# Designing a nanobody against V-type ATP synthase subunit F

The target is V-type ATP synthase subunit F from Eubacteriales.

Target sequence: MRYKIAAMGRPDEVFPFLQIGIDTFAPEGGNALSRQVAGLVKEGYALFFVSQDCLAKNPALLSSYDHHPSVTIVPIPGLVSEQSLGLERIQSMVEKALGQNIL

Starting nanobody: QVQLQESGGGLVQAGGSLRLSCAASGSISSLIGMGWYRQAPGKLRELVAAIFSSGSITYADSVKGRFTISRDNAKNTVYLQMNSLKAEDTAVYYCNAWSLIRSDLDVYWGQGTQVTVSS

The two are predicted to dock like this:
Amino acid sequence: MRYKIAAMGRPDEVFPFLQIGIDTFAPEGGNALSRQVAGLVKEGYALFFVSQDCLAKNPALLSSYDHHPSVTIVPIPGLVSEQSLGLERIQSMVEKALGQNIL
Amino acid sequence: QVQLQESGGGLVQAGGSLRLSCAASGSISSLIGMGWYRQAPGKLRELVAAIFSSGSITYADSVKGRFTISRDNAKNTVYLQMNSLKAEDTAVYYCNAWSLIRSDLDVYWGQGTQVTVSS
Repeated sequence: MRYKIAAMGRPDEVFPFLQIGIDTFAPEGGNALSRQVAGLVKEGYALFFVSQDCLAKNPALLSSYDHHPSVTIVPIPGLVSEQSLGLERIQSMVEKALGQNIL
Repeated sequence: QVQLQESGGGLVQAGGSLRLSCAASGSISSLIGMGWYRQAPGKLRELVAAIFSSGSITYADSVKGRFTISRDNAKNTVYLQMNSLKAEDTAVYYCNAWSLIRSDLDVYWGQGTQVTVSS
């Protein structure tokens, strides 16, 4: 079973994900974000790391996928605390999401 | 890709112990973790334990303190030591593996091994 991982946020928020080869996307504004995510789901993306700022501006996104059987939205933690996101940190975020029985 | 072979299931009395093994073979260099799920009749498959290449370990609340997951990296094998077994632990136990290459997350499953706990 194959799933794709996406990271969504401003360039500085998602750059660490890009460095390890995870696909990154700039979130579309306003109501277009939900359509953007739905389009990515159709392309096979199932795990979305989304910046906390983006989620705060688009609270309906989380509720749209709360009970989805195969799609999970995860806030990007720690970026506002200025912690450096190295390869091991990003892999740890993926591992944590997997340990929550997502995939 | 990746093939998973489970062993060690069987019938055991409540309070007893079993040790499950799962050996991974094939294209294993991209594995980031391995784990155990279980499925009882009429229930959804649930995570039991996982161990990741970072050394991080996760357990389901229902098995904490009774089950221990471990890994032998030289053999690409994970083990689930199941102690103090209860009737509620009766299920088919599935080994799984996660492979991550760039944005592609592949999930592999074993065929399952039955664990039956009698009272």

Every structure and every binding effect described here is computed, not measured. Residues are numbered sequentially along each chain.

## The CDR3 and CDR2 loops

The first variant carries R to Y at position 102, in the nanobody's CDR3 loop. It ranks about level with the starting design, which stays the baseline. The swap trades a long, positively charged side chain for an aromatic one that can still form hydrogen bonds. The model doesn't settle on a trustworthy placement for either version, so no contact can be credited or blamed. All that can be said is that this position tolerates the change in the prediction.

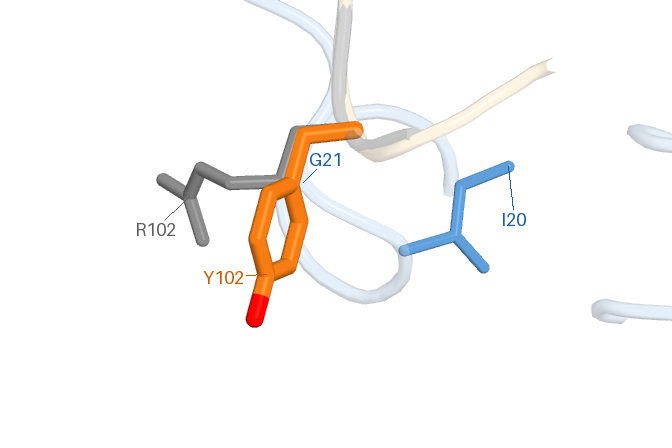
Close-up of R to Y at position 102, with the old side chain in gray, the new one in orange and target residues I20 and G21 in blue. Only one of the repeated predictions is pictured each time, with dashes for its possible hydrogen bonds; the discussion ignores those that don't recur across predictions.

The next variant makes two substitutions: S to I at position 54 in CDR2, and W to Q at position 98 in CDR3. The calculation disfavors the pair, and the starting design remains the baseline. One change replaces a small polar side chain with a greasy, branched one; the other replaces a large aromatic ring with a smaller polar amide. Again there is no reliable pose before or after, so the contacts don't explain the drop, and the two effects can't be separated.

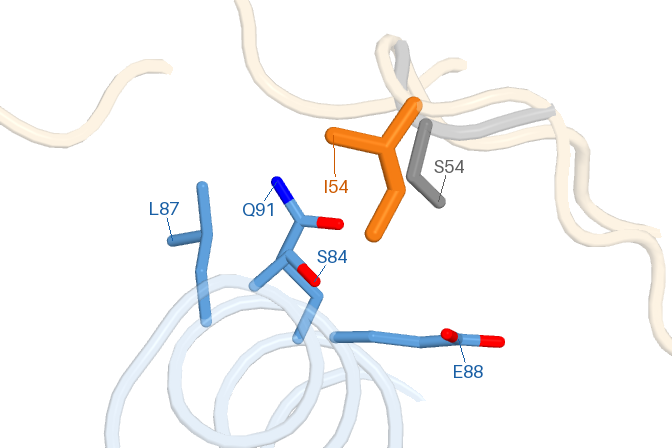
Close-up of S to I at position 54, with the old binder laid onto the new pose and target residues S84, L87, E88 and Q91 shown.

Position 98 changes again in the following variant, this time W to F, together with V to Y at position 107, also in CDR3. This pair ranks worse too, and it is not carried forward. F keeps an aromatic ring at 98 but a smaller one, while Y at 107 is much bulkier than V and adds a hydroxyl. With the binding pose still unsettled, neither substitution can be singled out.

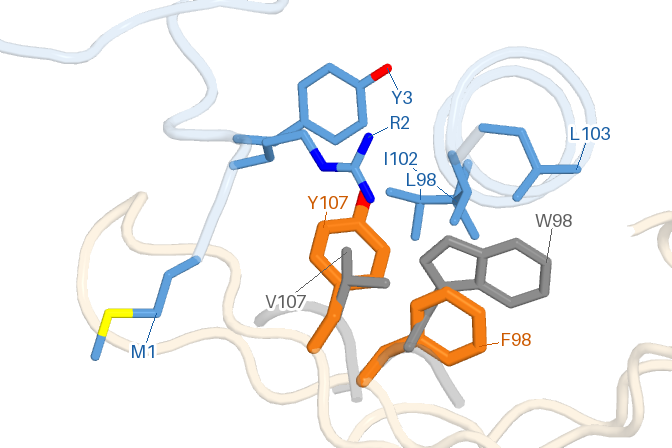
Close-up of W to F at position 98 and V to Y at position 107, with target residues M1, R2, Y3, L98, I102 and L103.

## CDR2 positions 50 and 53, and CDR3 position 104

Now two CDR2 residues change together: A to P at position 50 and S to N at position 53. The variant is predicted to be advantageous and becomes the new baseline. Where the starting design had no dependable placement, slight contacts now appear: P50 sits near the target's G99, and N53 near the target's E95. Proline stiffens a backbone and asparagine offers a longer polar side chain than serine, so both could plausibly help, but contacts this light don't show which one matters.

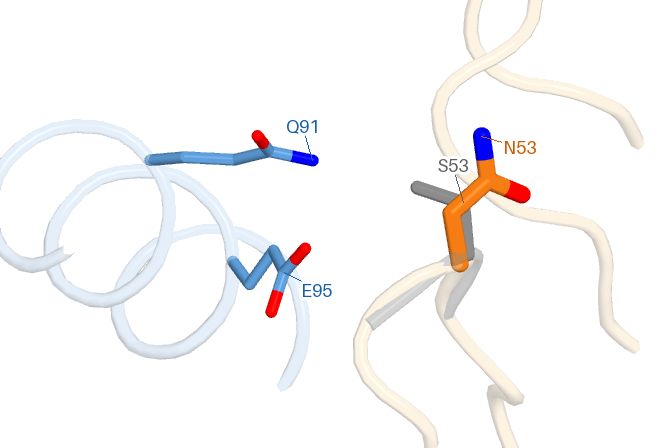
Close-up of S to N at position 53, with target residues Q91 and E95.

The next variant has a single substitution, D to N at position 104 in CDR3. Its ranking is essentially unchanged, so D104 stays in the baseline. The aspartate only grazes Y3 and K4 on the target, whereas the asparagine rests against the target's R2. N is nearly the same size as D but has no negative charge. Perhaps the closer contact with R2 offsets the loss of a charge that could attract this basic patch.

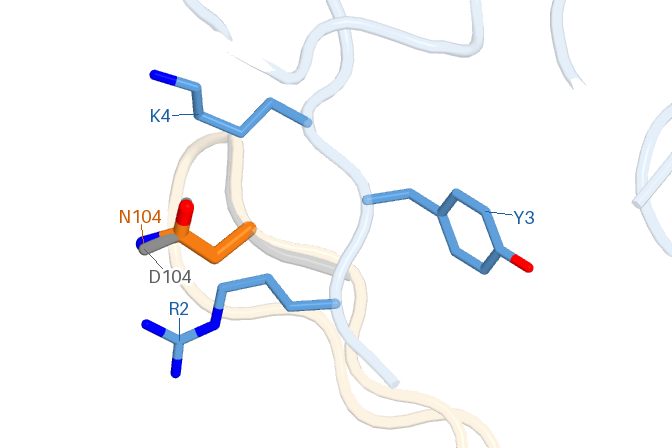
Close-up of D to N at position 104, with target residues R2, Y3 and K4.

The same CDR3 position changes once more, D to V at 104, alongside P back to A at position 50. The modelled interaction gets weaker, and the baseline keeps P50 and D104. The light contacts that P50 makes with G99, and D104 with Y3 and K4, give way to a pose the model can't pin down. Valine can neither pair with a basic residue nor form a side-chain hydrogen bond, which may count against it beside R2 and K4. The loss of proline could matter as much, and this variant doesn't tell them apart.

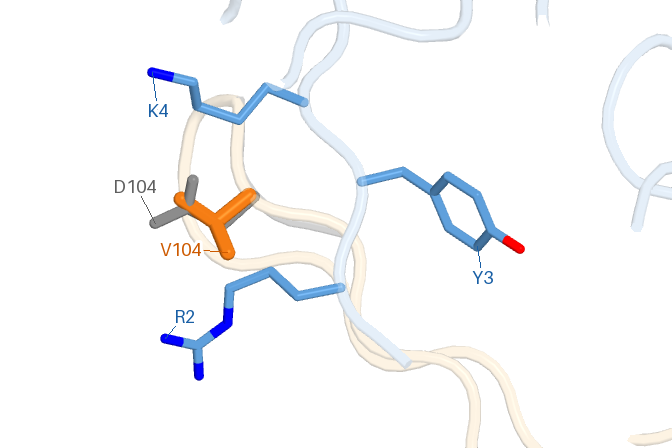
Close-up of D to V at position 104, with target residues R2, Y3 and K4.

## CDR2 and CDR3 around the target's E95, L98 and D23

One small substitution comes next: S to T at position 54 in CDR2. It is predicted to be severely damaging, and S54 is retained. In the baseline, S54 hydrogen-bonds to the target's E95; with threonine, no dependable pose remains. Threonine keeps the hydroxyl, so hydrogen-bonding ability alone doesn't account for the result. The added methyl group may be too much bulk here, though that is only an inference.

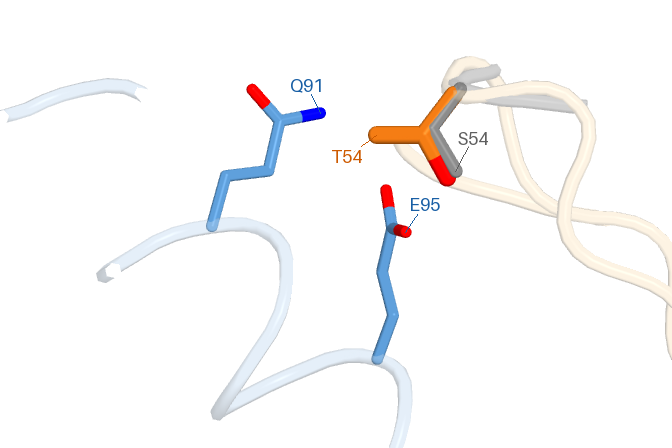
Close-up of S to T at position 54, with the variant laid onto the earlier design's pose and target residues Q91 and E95 shown.

Two positions then change at once: F to Y at 52 in CDR2, and D to S at 106 in CDR3. The pair falls far below the baseline, which is unchanged. Before the edit, F52 lies against the target's E95 and L98, while D106 forms a salt bridge with the target's R2. Afterward neither contact can be placed with any trust. Serine has no charge with which to hold R2, a likely part of the problem, but the contribution of the added hydroxyl at 52 is not isolated.

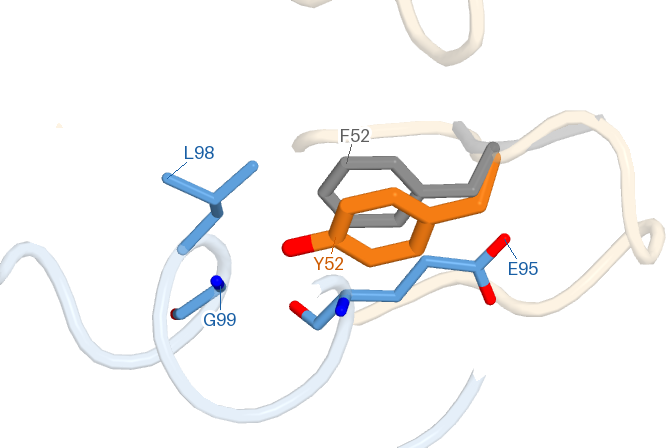
Close-up of F to Y at position 52, with the variant laid onto the earlier design's pose and target residues E95, L98 and G99 shown.

Two conservative CDR3 substitutions follow, L to I at position 100 and S to T at position 103. Mild as they look, together they rank far worse and are dropped. L100 makes only a faint contact with the target's I5. S103 is much busier: its backbone pairs with the backbones of I5 and G21, and its side chain hydrogen-bonds to the backbones of I5 and D23 and to D23 itself. All of this disappears from the prediction. Since both new side chains closely resemble the old ones, the contacts show what is lost but not why.

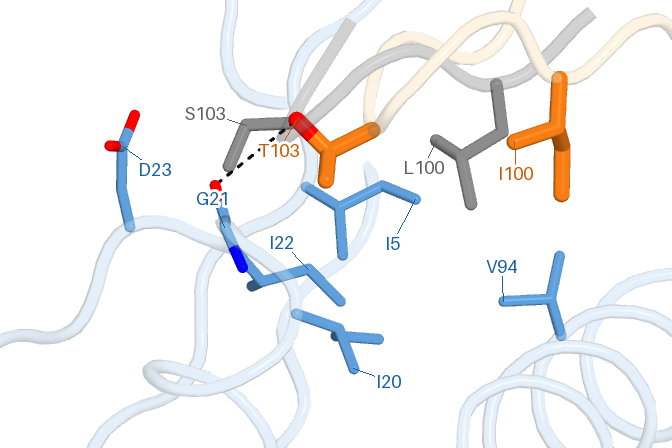
Close-up of L to I at position 100 and S to T at position 103, with target residues I5, I20, G21, I22, D23 and V94.

Position 98 returns on its own, now W to M. This variant also ranks worse, so the tryptophan stays. The binder's W98 lies against the target's L98, a contact between two nonpolar side chains. Methionine is nonpolar too, but it is smaller and has no aromatic ring, and the model no longer finds a settled pose. The broad surface of tryptophan probably suits this greasy spot better.

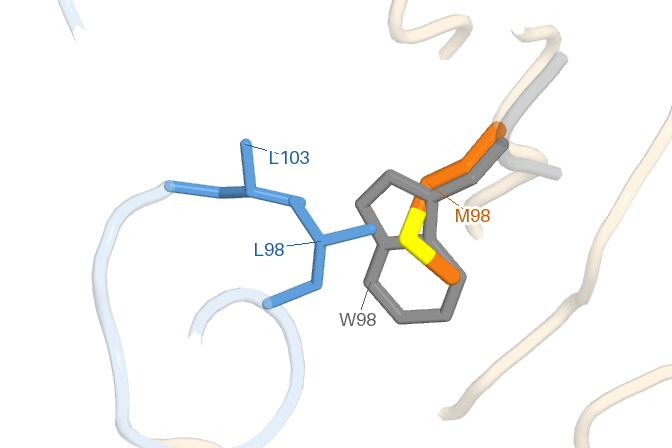
Close-up of W to M at position 98, with target residues L98 and L103.

## CDR2 positions 52 and 56

The next variant changes F to R at position 52. The gain is large, and R52 enters the baseline. The phenylalanine was resting against E95 and L98 on the target; the arginine instead forms a salt bridge with E95 and touches E88 and Q91. A positive side chain beside two glutamates is a natural match in charge, which likely accounts for part of the improvement.

The whole pose also shifts. The side chain of the binder's Y37, in the framework, now hydrogen-bonds to the backbone of E95 and touches L98 and G99. In exchange, the binder's L47 loses its contact with G99, S54 its hydrogen bond to E95, and R102 its contact with G21.

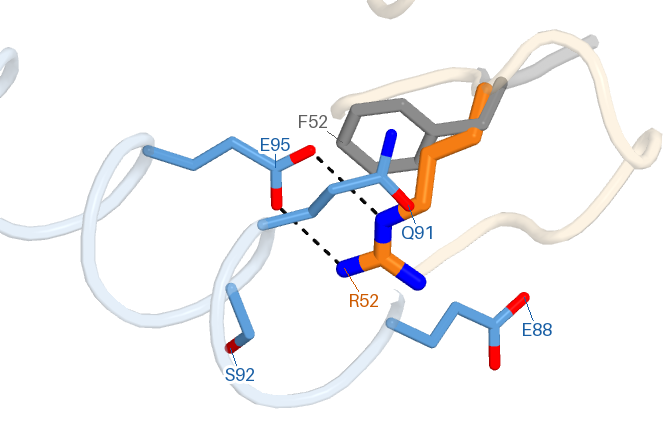
Close-up of F to R at position 52, with the old binder laid onto the new pose and target residues E88, Q91, S92 and E95 shown.

Nearby, S to V at position 56 is tried alone. It is tolerated, ranking about even with the baseline, and S56 is kept. The serine hydrogen-bonds to the target's E88, while the valine, which has no polar group to offer, makes no lasting contact. That bond therefore seems to add little to the predicted binding.

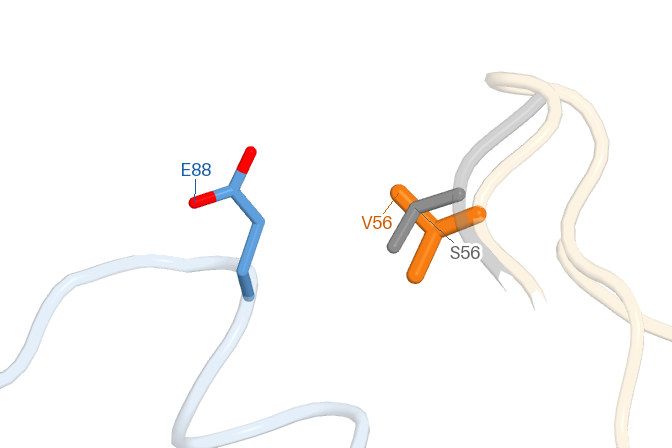
Close-up of S to V at position 56, with target residue E88.

## CDR1 position 32 and the neighboring framework

In CDR1, I becomes L at position 32. The calculation favors the change, and L32 joins the baseline. I32 had only a marginal contact with the target's Q91; at L32, the binder's backbone hydrogen-bonds to that same residue. Isoleucine and leucine are equally greasy and equal in size, so the benefit may come from how the loop settles rather than from any new side-chain chemistry.

Other contacts move as well. The framework residue L44 reaches the target's Q100, and the backbone of R45 hydrogen-bonds to Q100 and N101. The binder's L100 gives up its contact with I5.

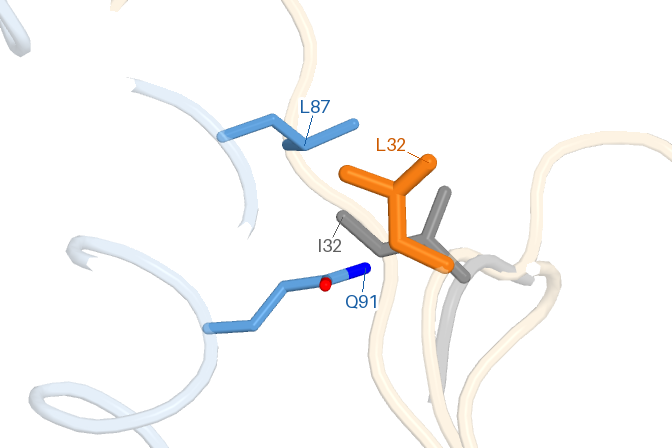
Close-up of I to L at position 32, with target residues L87 and Q91.

## CDR3 positions 100, 103, 104 and 107

Back in CDR3, the next variant pairs L to Y at position 100 with V to D at position 107. It ranks below the baseline and is set aside. In the baseline, L100 lies against the target's I22, while V107 pairs backbone to backbone with M1 and touches Y3 and L98. The variant adopts a different pose, in which Y100 has just a faint contact with L79 and D107 forms a salt bridge with R10. Putting a charge where V107 met nonpolar surface may be costly, and the new salt bridge evidently doesn't compensate, but the pair can't be split.

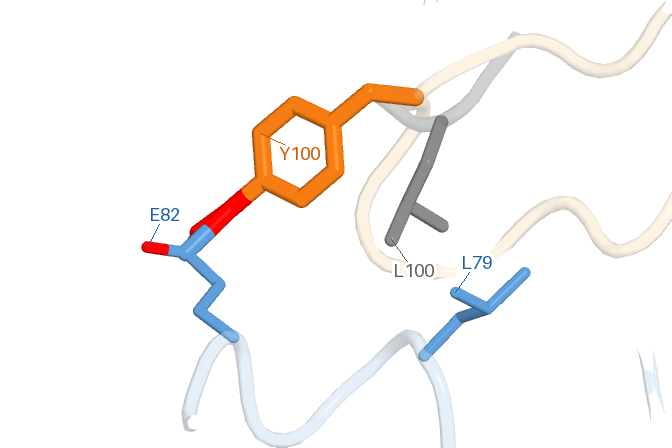
Close-up of L to Y at position 100, with the old binder laid onto the new pose and target residues L79 and E82 shown.

A different pair follows: L to I at position 100 and D to F at position 104. This one is favored, and both substitutions are carried forward. L100 touched only I22, whereas I100 touches I5, I20 and I22, a cluster of similarly greasy side chains. D104 lay against R2; F104 covers both R2 and K4, and an aromatic ring can sit well against long, positively charged side chains.

N53 also gains a hydrogen bond to Q91, while S103 adds backbone pairing with G21 and a contact with I22. The improvement belongs to the pair, since neither change is tested alone on this baseline.

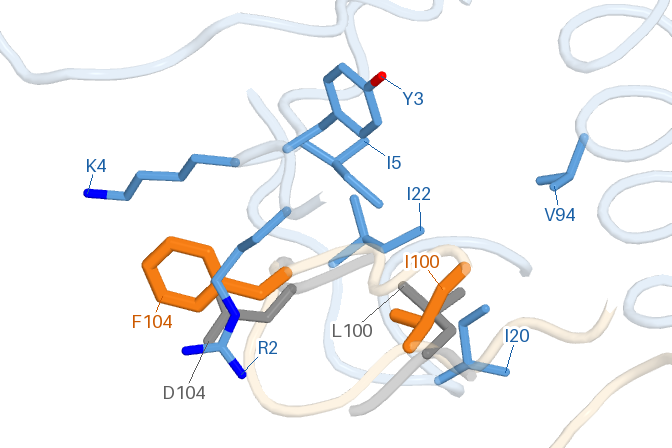
Close-up of L to I at position 100 and D to F at position 104, with target residues R2, Y3, K4, I5, I20, I22 and V94.

The next variant combines S to T at position 103 with F to M at position 104. The prediction barely moves, and the baseline keeps S103 and F104. T103 preserves the backbone pairing with I5 and G21 and the side-chain hydrogen bonds to the backbones of I5 and D23. It loses the bond to D23's side chain but gains a contact with K4. M104 still covers R2 and K4, as a long, flexible nonpolar side chain plausibly can. Elsewhere, S56 regains a hydrogen bond to E88 and I100 loses its contact with I20. With so much preserved, a near tie is unsurprising.

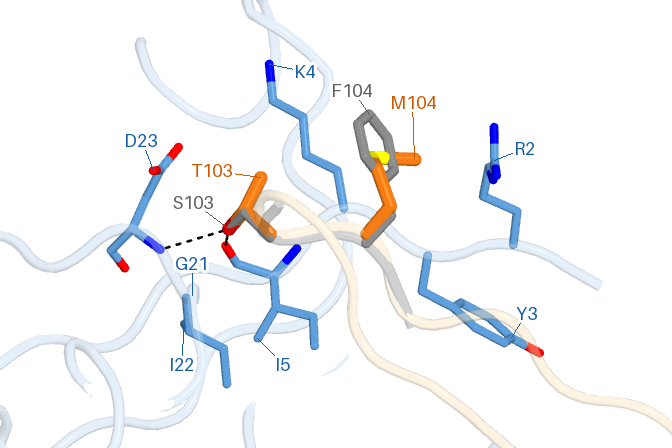
Close-up of S to T at position 103 and F to M at position 104, with target residues R2, Y3, K4, I5, G21, I22 and D23.

## The final design

The best design overall is therefore the baseline carrying L32, P50, R52, N53, I100 and F104. It ranks far better than the starting nanobody, and its predicted pose is now well defined.

Final nanobody: QVQLQESGGGLVQAGGSLRLSCAASGSISSLLGMGWYRQAPGKLRELVAPIRNSGSITYADSVKGRFTISRDNAKNTVYLQMNSLKAEDTAVYYCNAWSIIRSFLDVYWGQGTQVTVSS

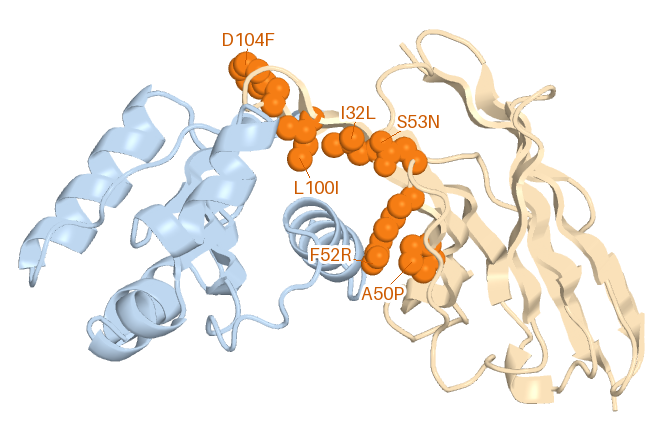
The whole final complex, with the target in pale blue, the binder in pale orange and the side chains that differ from the start as orange spheres.

## What this target wants from a binder

The predictions favor a positive side chain facing the target's E88 and E95. R52 fills that role, and its gain is both large and isolated. Around it, P50 and N53 are worth keeping as a pair, although their separate contributions are unknown. Position 54 calls for caution: threonine alone is very damaging in an early baseline, but S54 no longer bonds to E95 once R52 is present, and the position isn't retested after that. Position 56 appears permissive.

Against the target's L98, the predictions favor a large aromatic side chain, and W98 fits. Methionine alone ranks worse there, and phenylalanine and glutamine both appear in losing pairs. In CDR1, leucine at position 32 is preferred to isoleucine.

Along the target's first strand and the loop around G21 to D23, CDR3 does several jobs. Position 100 suits a branched, greasy residue near I5, I20 and I22. Position 103 suits a small hydroxyl residue; threonine is tolerated in the last pairing but belongs to a badly losing one earlier, so serine is the safer choice. Position 104 accepts several side chains near R2 and K4, with phenylalanine part of the best combination. An acid at 106 pairs with R2, and the only variant without it does far worse, though position 52 changes at the same time. Valine at 107 is a sensible default, as both replacements sit in losing pairs.

The framework contributes too: Y37, L44, R45 and L47 all touch the target in the final model, so a new design should preserve their approach. What the predictions advise against is shrinking W98, or disturbing the S103 and D106 contacts without a good replacement.